Scientist: The site on this tectonin domain-containing protein from Streptomyces mixes arginines and aspartates with aromatic and small polar side chains. How does a binder complement a surface carrying both charges?

The target sequence is: MADWVKVAGALTAISAGSRTTVWGVNAASAIYRYTNYDANPWINIPGGLSDIGAGVDGTVWGVNGGNQVFRYTGDQDSANPWKSVNGSLKRIAVGSRTNVWGVDPGGSIYRYTNNDASGGNPWVKIPGTAIDIAAGADGTVWHINSGAEIYRYTGDQPS

The starting minibinder, of 92 residues, is: MSRYDEIGIDFAARFDALVDELFAALRAVGGEIPPEAHPDVHNYYDIDDGELKLIFRYDPAALSPAQLRVVRRYQRRMRRLFAEVQRKLRAL

In silico complex, binder last:
Amino acid sequence: MADWVKVAGALTAISAGSRTTVWGVNAASAIYRYTNYDANPWINIPGGLSDIGAGVDGTVWGVNGGNQVFRYTGDQDSANPWKSVNGSLKRIAVGSRTNVWGVDPGGSIYRYTNNDASGGNPWVKIPGTAIDIAAGADGTVWHINSGAEIYRYTGDQPS
Amino acid sequence: MSRYDEIGIDFAARFDALVDELFAALRAVGGEIPPEAHPDVHNYYDIDDGELKLIFRYDPAALSPAQLRVVRRYQRRMRRLFAEVQRKLRAL
Repeated sequence: MADWVKVAGALTAISAGSRTTVWGVNAASAIYRYTNYDANPWINIPGGLSDIGAGVDGTVWGVNGGNQVFRYTGDQDSANPWKSVNGSLKRIAVGSRTNVWGVDPGGSIYRYTNNDASGGNPWVKIPGTAIDIAAGADGTVWHINSGAEIYRYTGDQPS
Repeated sequence: MSRYDEIGIDFAARFDALVDELFAALRAVGGEIPPEAHPDVHNYYDIDDGELKLIFRYDPAALSPAQLRVVRRYQRRMRRLFAEVQRKLRAL
């Protein structure tokens, strides 16, 4: 009944890239991927993260309690299925492999450049201050700040 | 919206529908599948290959012949979808 189905489990952060791509973390920083089968709804993925973002294409990024940044390698059977990425972020938002944004502990906003071929810094700082940020599959980005003000990104997007 | 984003949105809708159809077809065939042996179907972006990958895991011993036919049919359909999407991505 109602517009919602309760799924078993307990999480403190959750991100949905699509109906079938849902990831979350719990209070102990444990990482879970949704199985799309509610009788056994979560698979534990090794590692430790405090925030997580899952994009429309199955791209997954996360940050840990030390603000270290990670990207999922796809090898869920590995003891360490995460690749470290330079940077320091408290929040992460993922729309797709090319629409990845974060907020550092001081509130500064960063966009992933996807410039691996040139070997540069993977982040560009975008003006503004945020406490949270959201990124959509189509390149849409919104943030809110500590004053509860709301912003929508209108600048250029890397692709 | 980038060309990649358009491809990704279309992909997600089509893959979501195939997963729904697979699970519905398994229910329609009937028979018990232990929850821990239920097929696990998802995708991920492989950072090392730069490719969108299908993960389709199941235990053939836990499935009836009718259930196996369903699983194999949808695995083929999903592989075709992923091949199509990969061609579009390579054309960028």

Colleague: We can compare each mutant with the current lead. All structures and binding effects here are computed from modelled interfaces, not measured.

Scientist: What does S2N do in the binder's opening loop?

Colleague: Predicted affinity decreases. Ser2 has no stable contact and Asn2 only grazes target Pro158 and Ser159, so the contacts don't explain the loss.

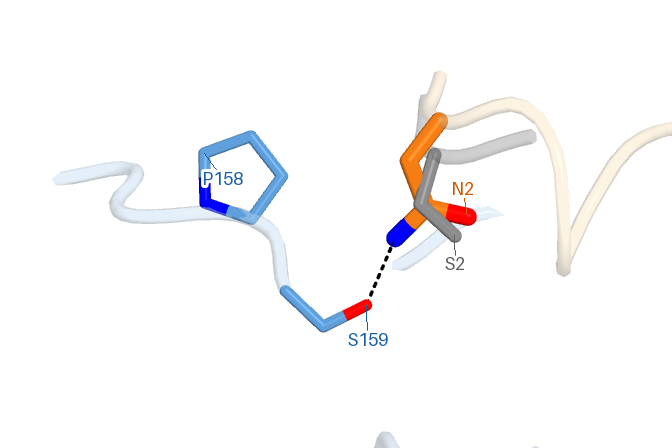
S2N near target Pro158 and Ser159, with the old side chain gray, the new one orange and target residues blue. The close-ups each come from a single predicted structure, whose polar contacts are dashed; the discussion ignores those that don't recur across predictions.

Scientist: And D5A, in the first helix?

Colleague: Predicted affinity increases, making this the current lead. Asp5 rests against target Ala137 and Asp138, which Ala5 merely brushes, and binder Tyr4 gains contact with target Thr98. Removing an acid beside Asp138 may ease repulsion in this background.

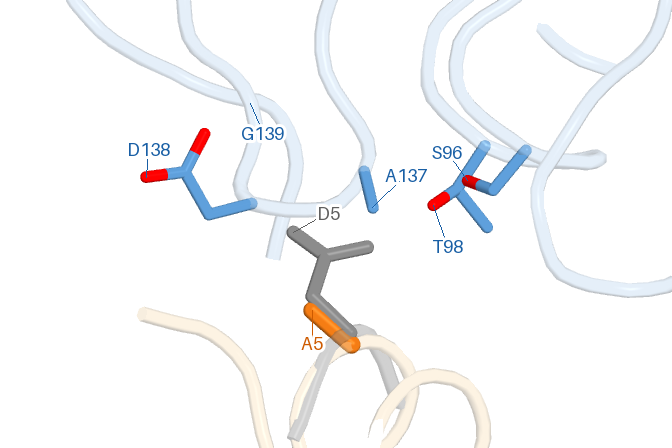
D5A with target Thr98, Ala137 and Asp138.

Scientist: With Ala5 kept, what about V19I, D20N, Y44R and I47T?

Colleague: Together they lower predicted affinity. In the helix, Ile19 adds target Asn36, but Asn20 loses the salt bridge to target Arg19. On the first strand, Arg44 trades packing against target Tyr72 and Thr73 for a hydrogen bond to Gly74's backbone. Loop residue Thr47 hydrogen-bonds to target Arg71, Tyr72 and Arg97. The lost bridge may outweigh these gains, but no mutation is isolated.

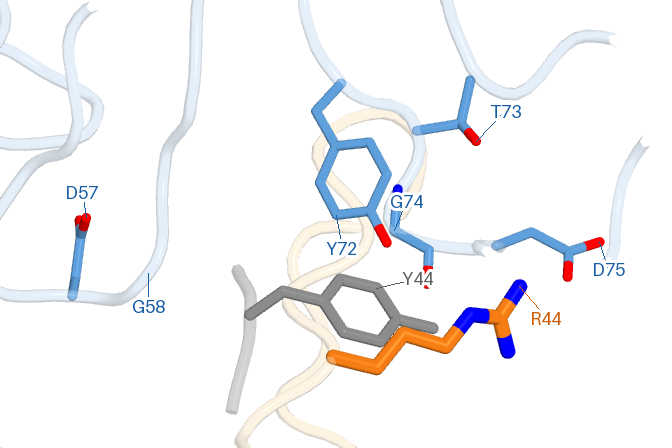
Y44R with target Tyr72, Thr73, Gly74 and Asp75.

Scientist: How does D40Q, on the first strand, fare?

Colleague: Predicted affinity decreases sharply. Asp40 forms a salt bridge with target Arg33, whereas neutral Gln40 lies against target Ile43. That suggests the charge pair matters.

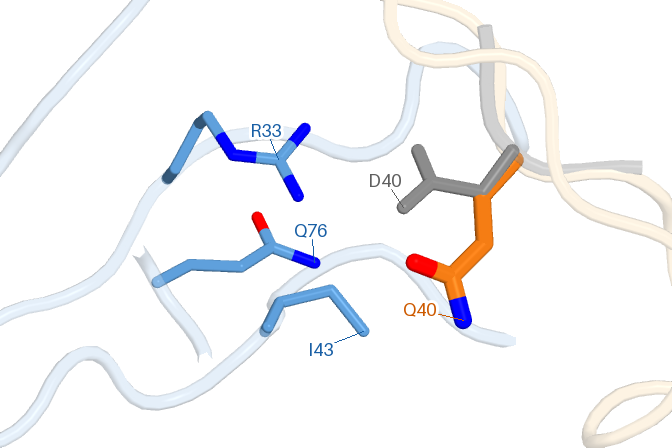
D40Q with target Arg33, Ile43 and Gln76.

Scientist: And H42Y, along the same strand?

Colleague: There is a decrease in predicted affinity. His42 hydrogen-bonds to target Arg33; Tyr42 still touches it but bonds to target Tyr72 and Gln76 instead. That exchange seems unfavorable in this background.

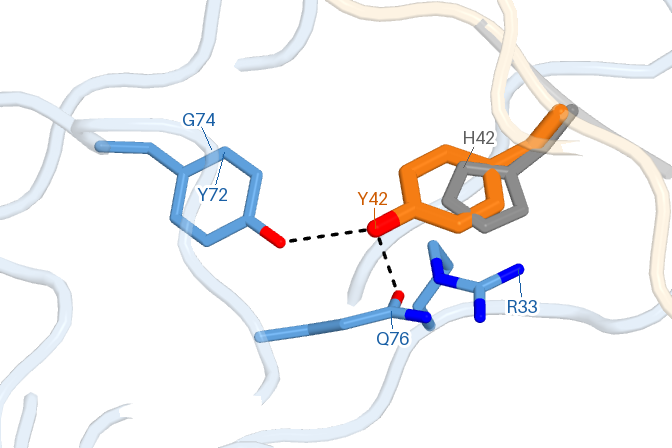
H42Y with target Arg33, Tyr72 and Gln76.

Scientist: What about Y4A, F15L, F23L and R57N?

Colleague: Predicted affinity falls steeply, and the mutant cannot be placed reliably. In the current lead, helix residues Tyr4, Phe15 and Phe23 respectively bond to target Asp57, graze Thr20 and meet Asn36. Binder Arg57, on the second strand, pairs with target Asp77. Losing any of these could contribute.

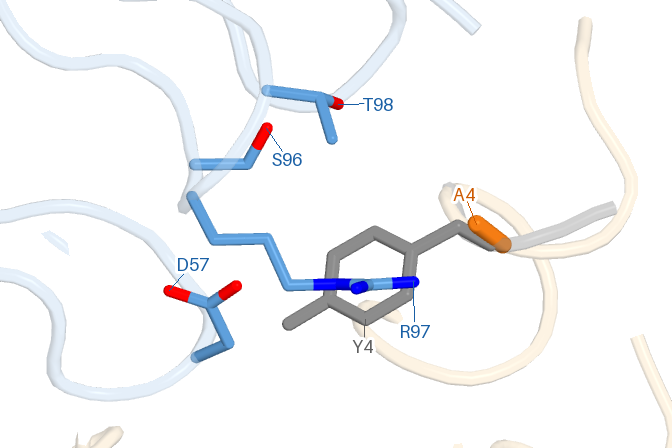
Y4A with target Asp57, Arg97 and Thr98.

Scientist: What does E21R do?

Colleague: Predicted affinity is essentially unchanged. Neither side chain at this helix position engages the target consistently, which probably explains why reversing the charge is tolerated.

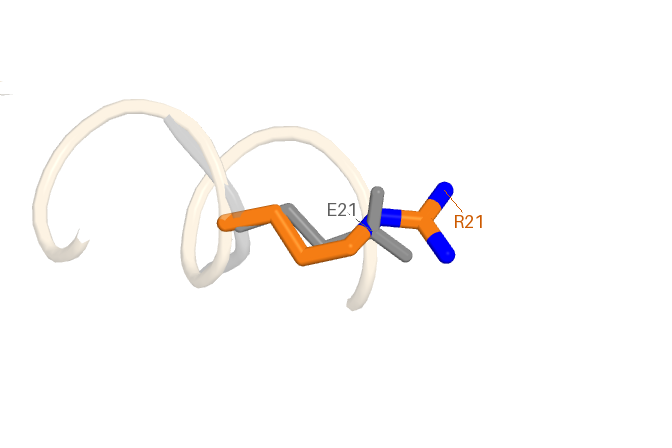
E21R, with no target residue close enough to draw.

Scientist: And D20F, P35A, H38R and D48N together?

Colleague: They decrease predicted affinity. Phe20 gives up the salt bridge to target Arg19, and loop residue Asn48 loses those to target Arg71 and Lys83. In another binder loop, Ala35 shifts from target Ala39 to Tyr37 and Asn40, while Arg38 adds a bond to target Asn36's backbone. The lost charge pairs are plausible causes.

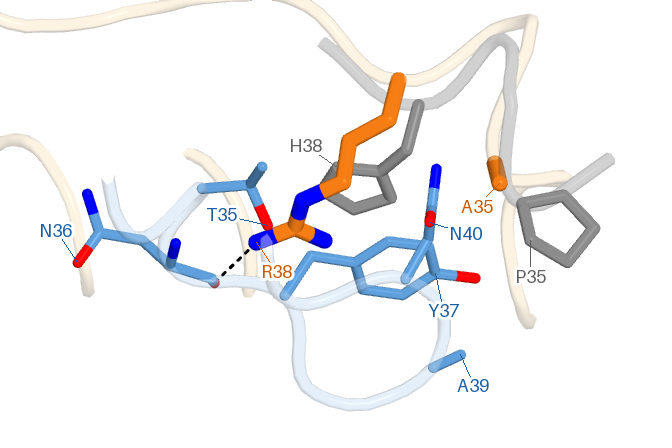
P35A and H38R with target Asn36, Tyr37, Ala39 and Asn40.

Scientist: What happens with D40E?

Colleague: The decrease in predicted affinity is large. Glu40 keeps the bridge to target Arg33 and reaches Ile43 and Gln76, but binder Tyr4 and Ile9 lose contact with target Thr98 and Asp138, respectively. Taken with D40Q, this suggests that aspartate's short reach matters and charge alone is insufficient.

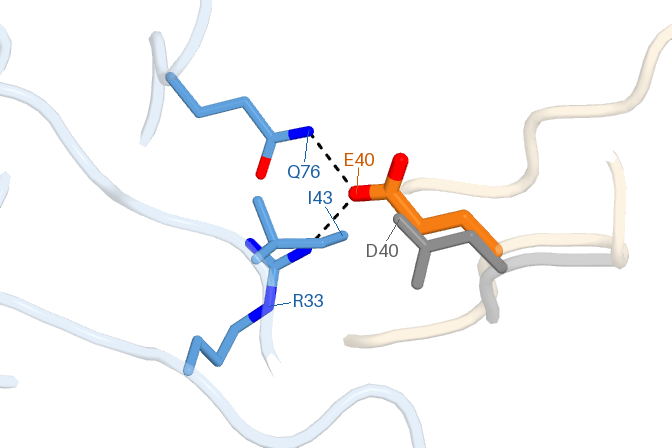
D40E with target Arg33, Ile43 and Gln76.

Scientist: How about A5D, V19A, H42Q and N43F?

Colleague: This mutant's predicted affinity is far lower. Asp5 returns beside target Asp138, and Ala19 no longer reaches target Thr20. Gln42 swaps its hydrogen bond with target Arg33 for others, while its strand neighbor Phe43 loses the bond to target Asp57's backbone. Their effects cannot be separated.

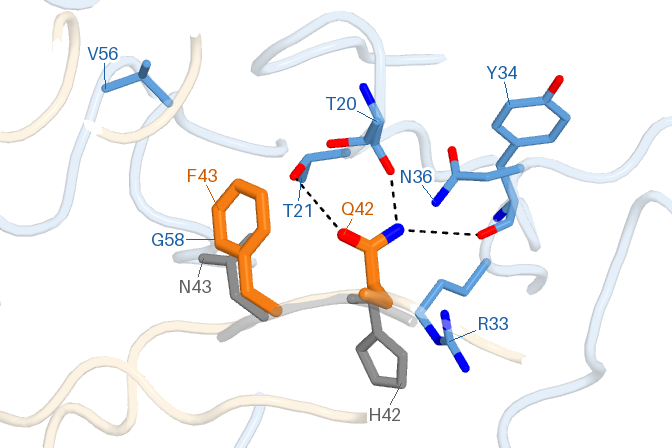
H42Q and N43F with target Thr20, Thr21, Arg33, Tyr34 and Gly58.

Scientist: And D16L, D40Y, D48R and R57A?

Colleague: Predicted affinity decreases greatly, with no dependable bound arrangement to inspect. Helix residue Asp16 ordinarily hydrogen-bonds to target Ser18, Thr20 and the Arg19 backbone, which leucine's side chain cannot do. The other mutations each remove a salt-bridging side chain, so the damage may be cumulative.

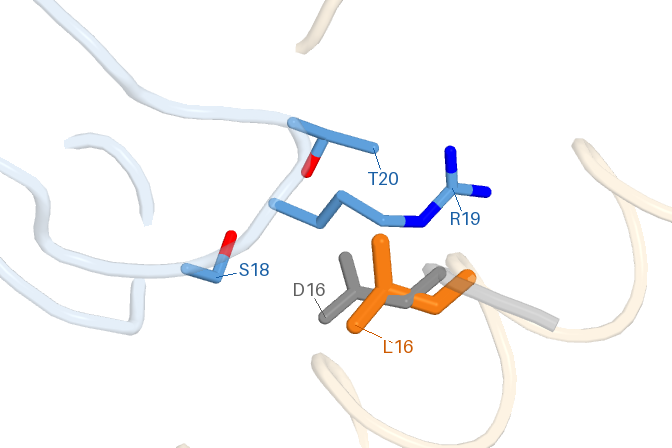
D16L with target Ser18, Arg19 and Thr20.

Scientist: What does I47Y do in the loop after the first strand?

Colleague: Predicted affinity increases substantially, and this becomes the current lead. Ile47 meets only target Arg71. Tyr47 also nestles against target Thr59, Trp61, Arg97 and Tyr112, hydrogen-bonding to Trp61 and the Arg97 backbone. Its ring appears to fill a recess whose polar groups suit a hydroxyl.

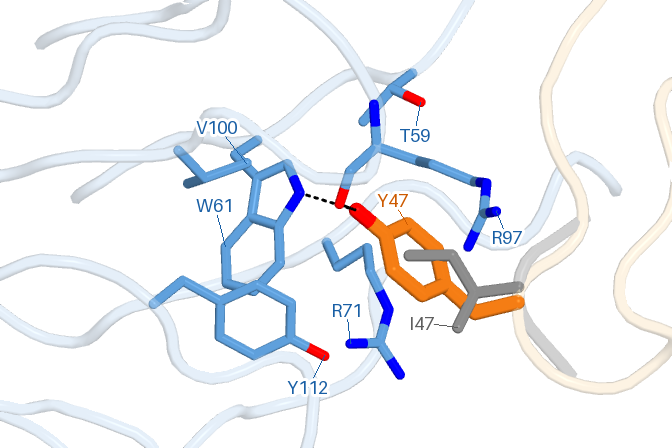
I47Y with target Thr59, Trp61, Arg71, Arg97 and Tyr112.

Scientist: With Ala5 and Tyr47 kept, what about F11E, F23Q, H42E and Y44A?

Colleague: Predicted affinity goes down. Glu42 forms a salt bridge with target Arg33, and Gln23 bonds to target Asn36's backbone. However, helix residue Glu11 loses a faint contact with target Val56, Ala44 retains only target Tyr72, and binder Tyr4 releases target Asp57. A loosened helix start may offset the new bonds.

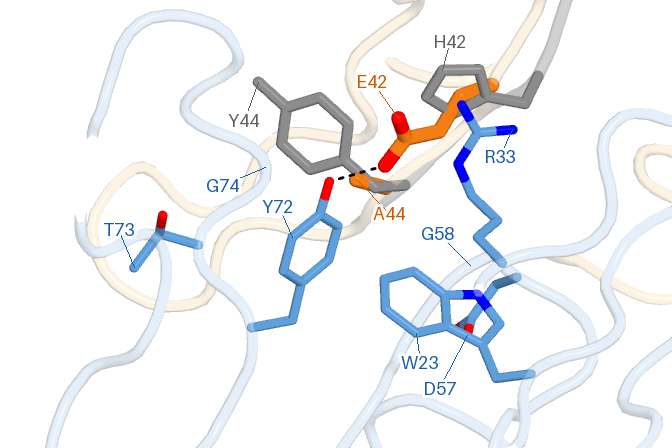
Y44A and H42E with target Arg33, Tyr72, Thr73 and Gly74.

Scientist: And Y44N?

Colleague: It leaves predicted affinity about level, so Tyr44 stays. Asn44 loses target Thr73 but still meets Tyr72 and Gly74, suggesting that the ring is dispensable.

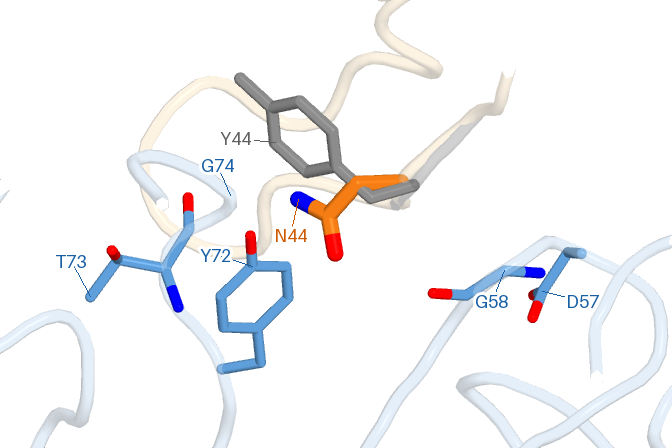
Y44N with target Tyr72, Thr73 and Gly74.

Scientist: What about A5D, G8A, V29A and H42Y?

Colleague: Predicted affinity increases, and all four enter the current lead. Asp5 now hydrogen-bonds to target Ser96, whereas Ala5 lies against Asp138. Along the helix, Ala8 skims target Val56 and Asp57, and position 29 still has no stable contact. Tyr42 again bonds to target Tyr72 and Gln76. Binder Ala12 gains contact with target Val56, and binder Tyr45 bonds to target Arg97. Asp5 and Tyr42 are each disfavored in earlier single comparisons, so context probably matters, and no one mutation earns the credit.

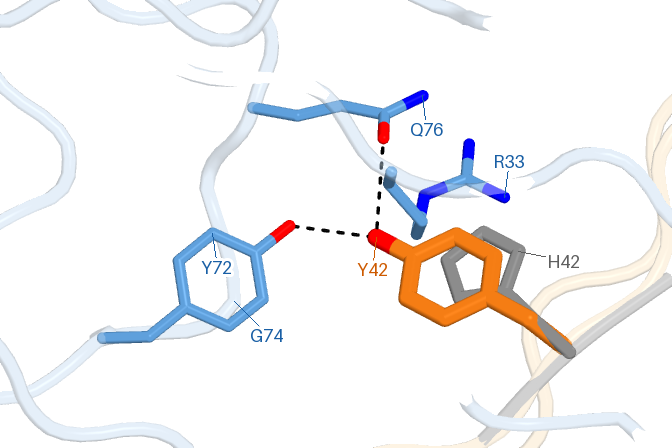
H42Y with target Arg33, Tyr72, Gly74 and Gln76.

Scientist: Which design is best overall?

Colleague: That mutant, with a confidently modelled interface and predicted affinity far above the start. Its net mutations are G8A, V29A, H42Y and I47Y.

Its sequence is: MSRYDEIAIDFAARFDALVDELFAALRAAGGEIPPEAHPDVYNYYDYDDGELKLIFRYDPAALSPAQLRVVRRYQRRMRRLFAEVQRKLRAL

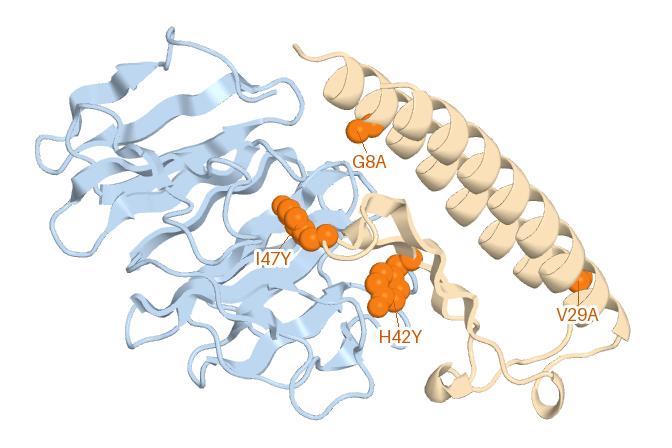
The final complex, with the target pale blue, the binder pale orange and side chains that differ from the start as orange spheres.

Scientist: So what does this target want from a binder?

Colleague: The predictions most clearly favor tyrosine at binder position 47, combining packing and hydrogen bonds around target Trp61 and Arg97, and a short acid, Asp40, facing target Arg33.

Combined mutants give weaker support for keeping binder Asp16 and Asp20 around target Arg19, binder Asp48 near target Lys83, binder Arg57 opposite target Asp77, and binder Tyr4 against target Asp57. On the binder, position 21 tolerates arginine and 44 tolerates asparagine, while preferences at 5 and 42 seem to depend on context.

The predictions argue against lengthening Asp40, even with its charge intact, and against sacrificing established salt bridges for new contacts elsewhere.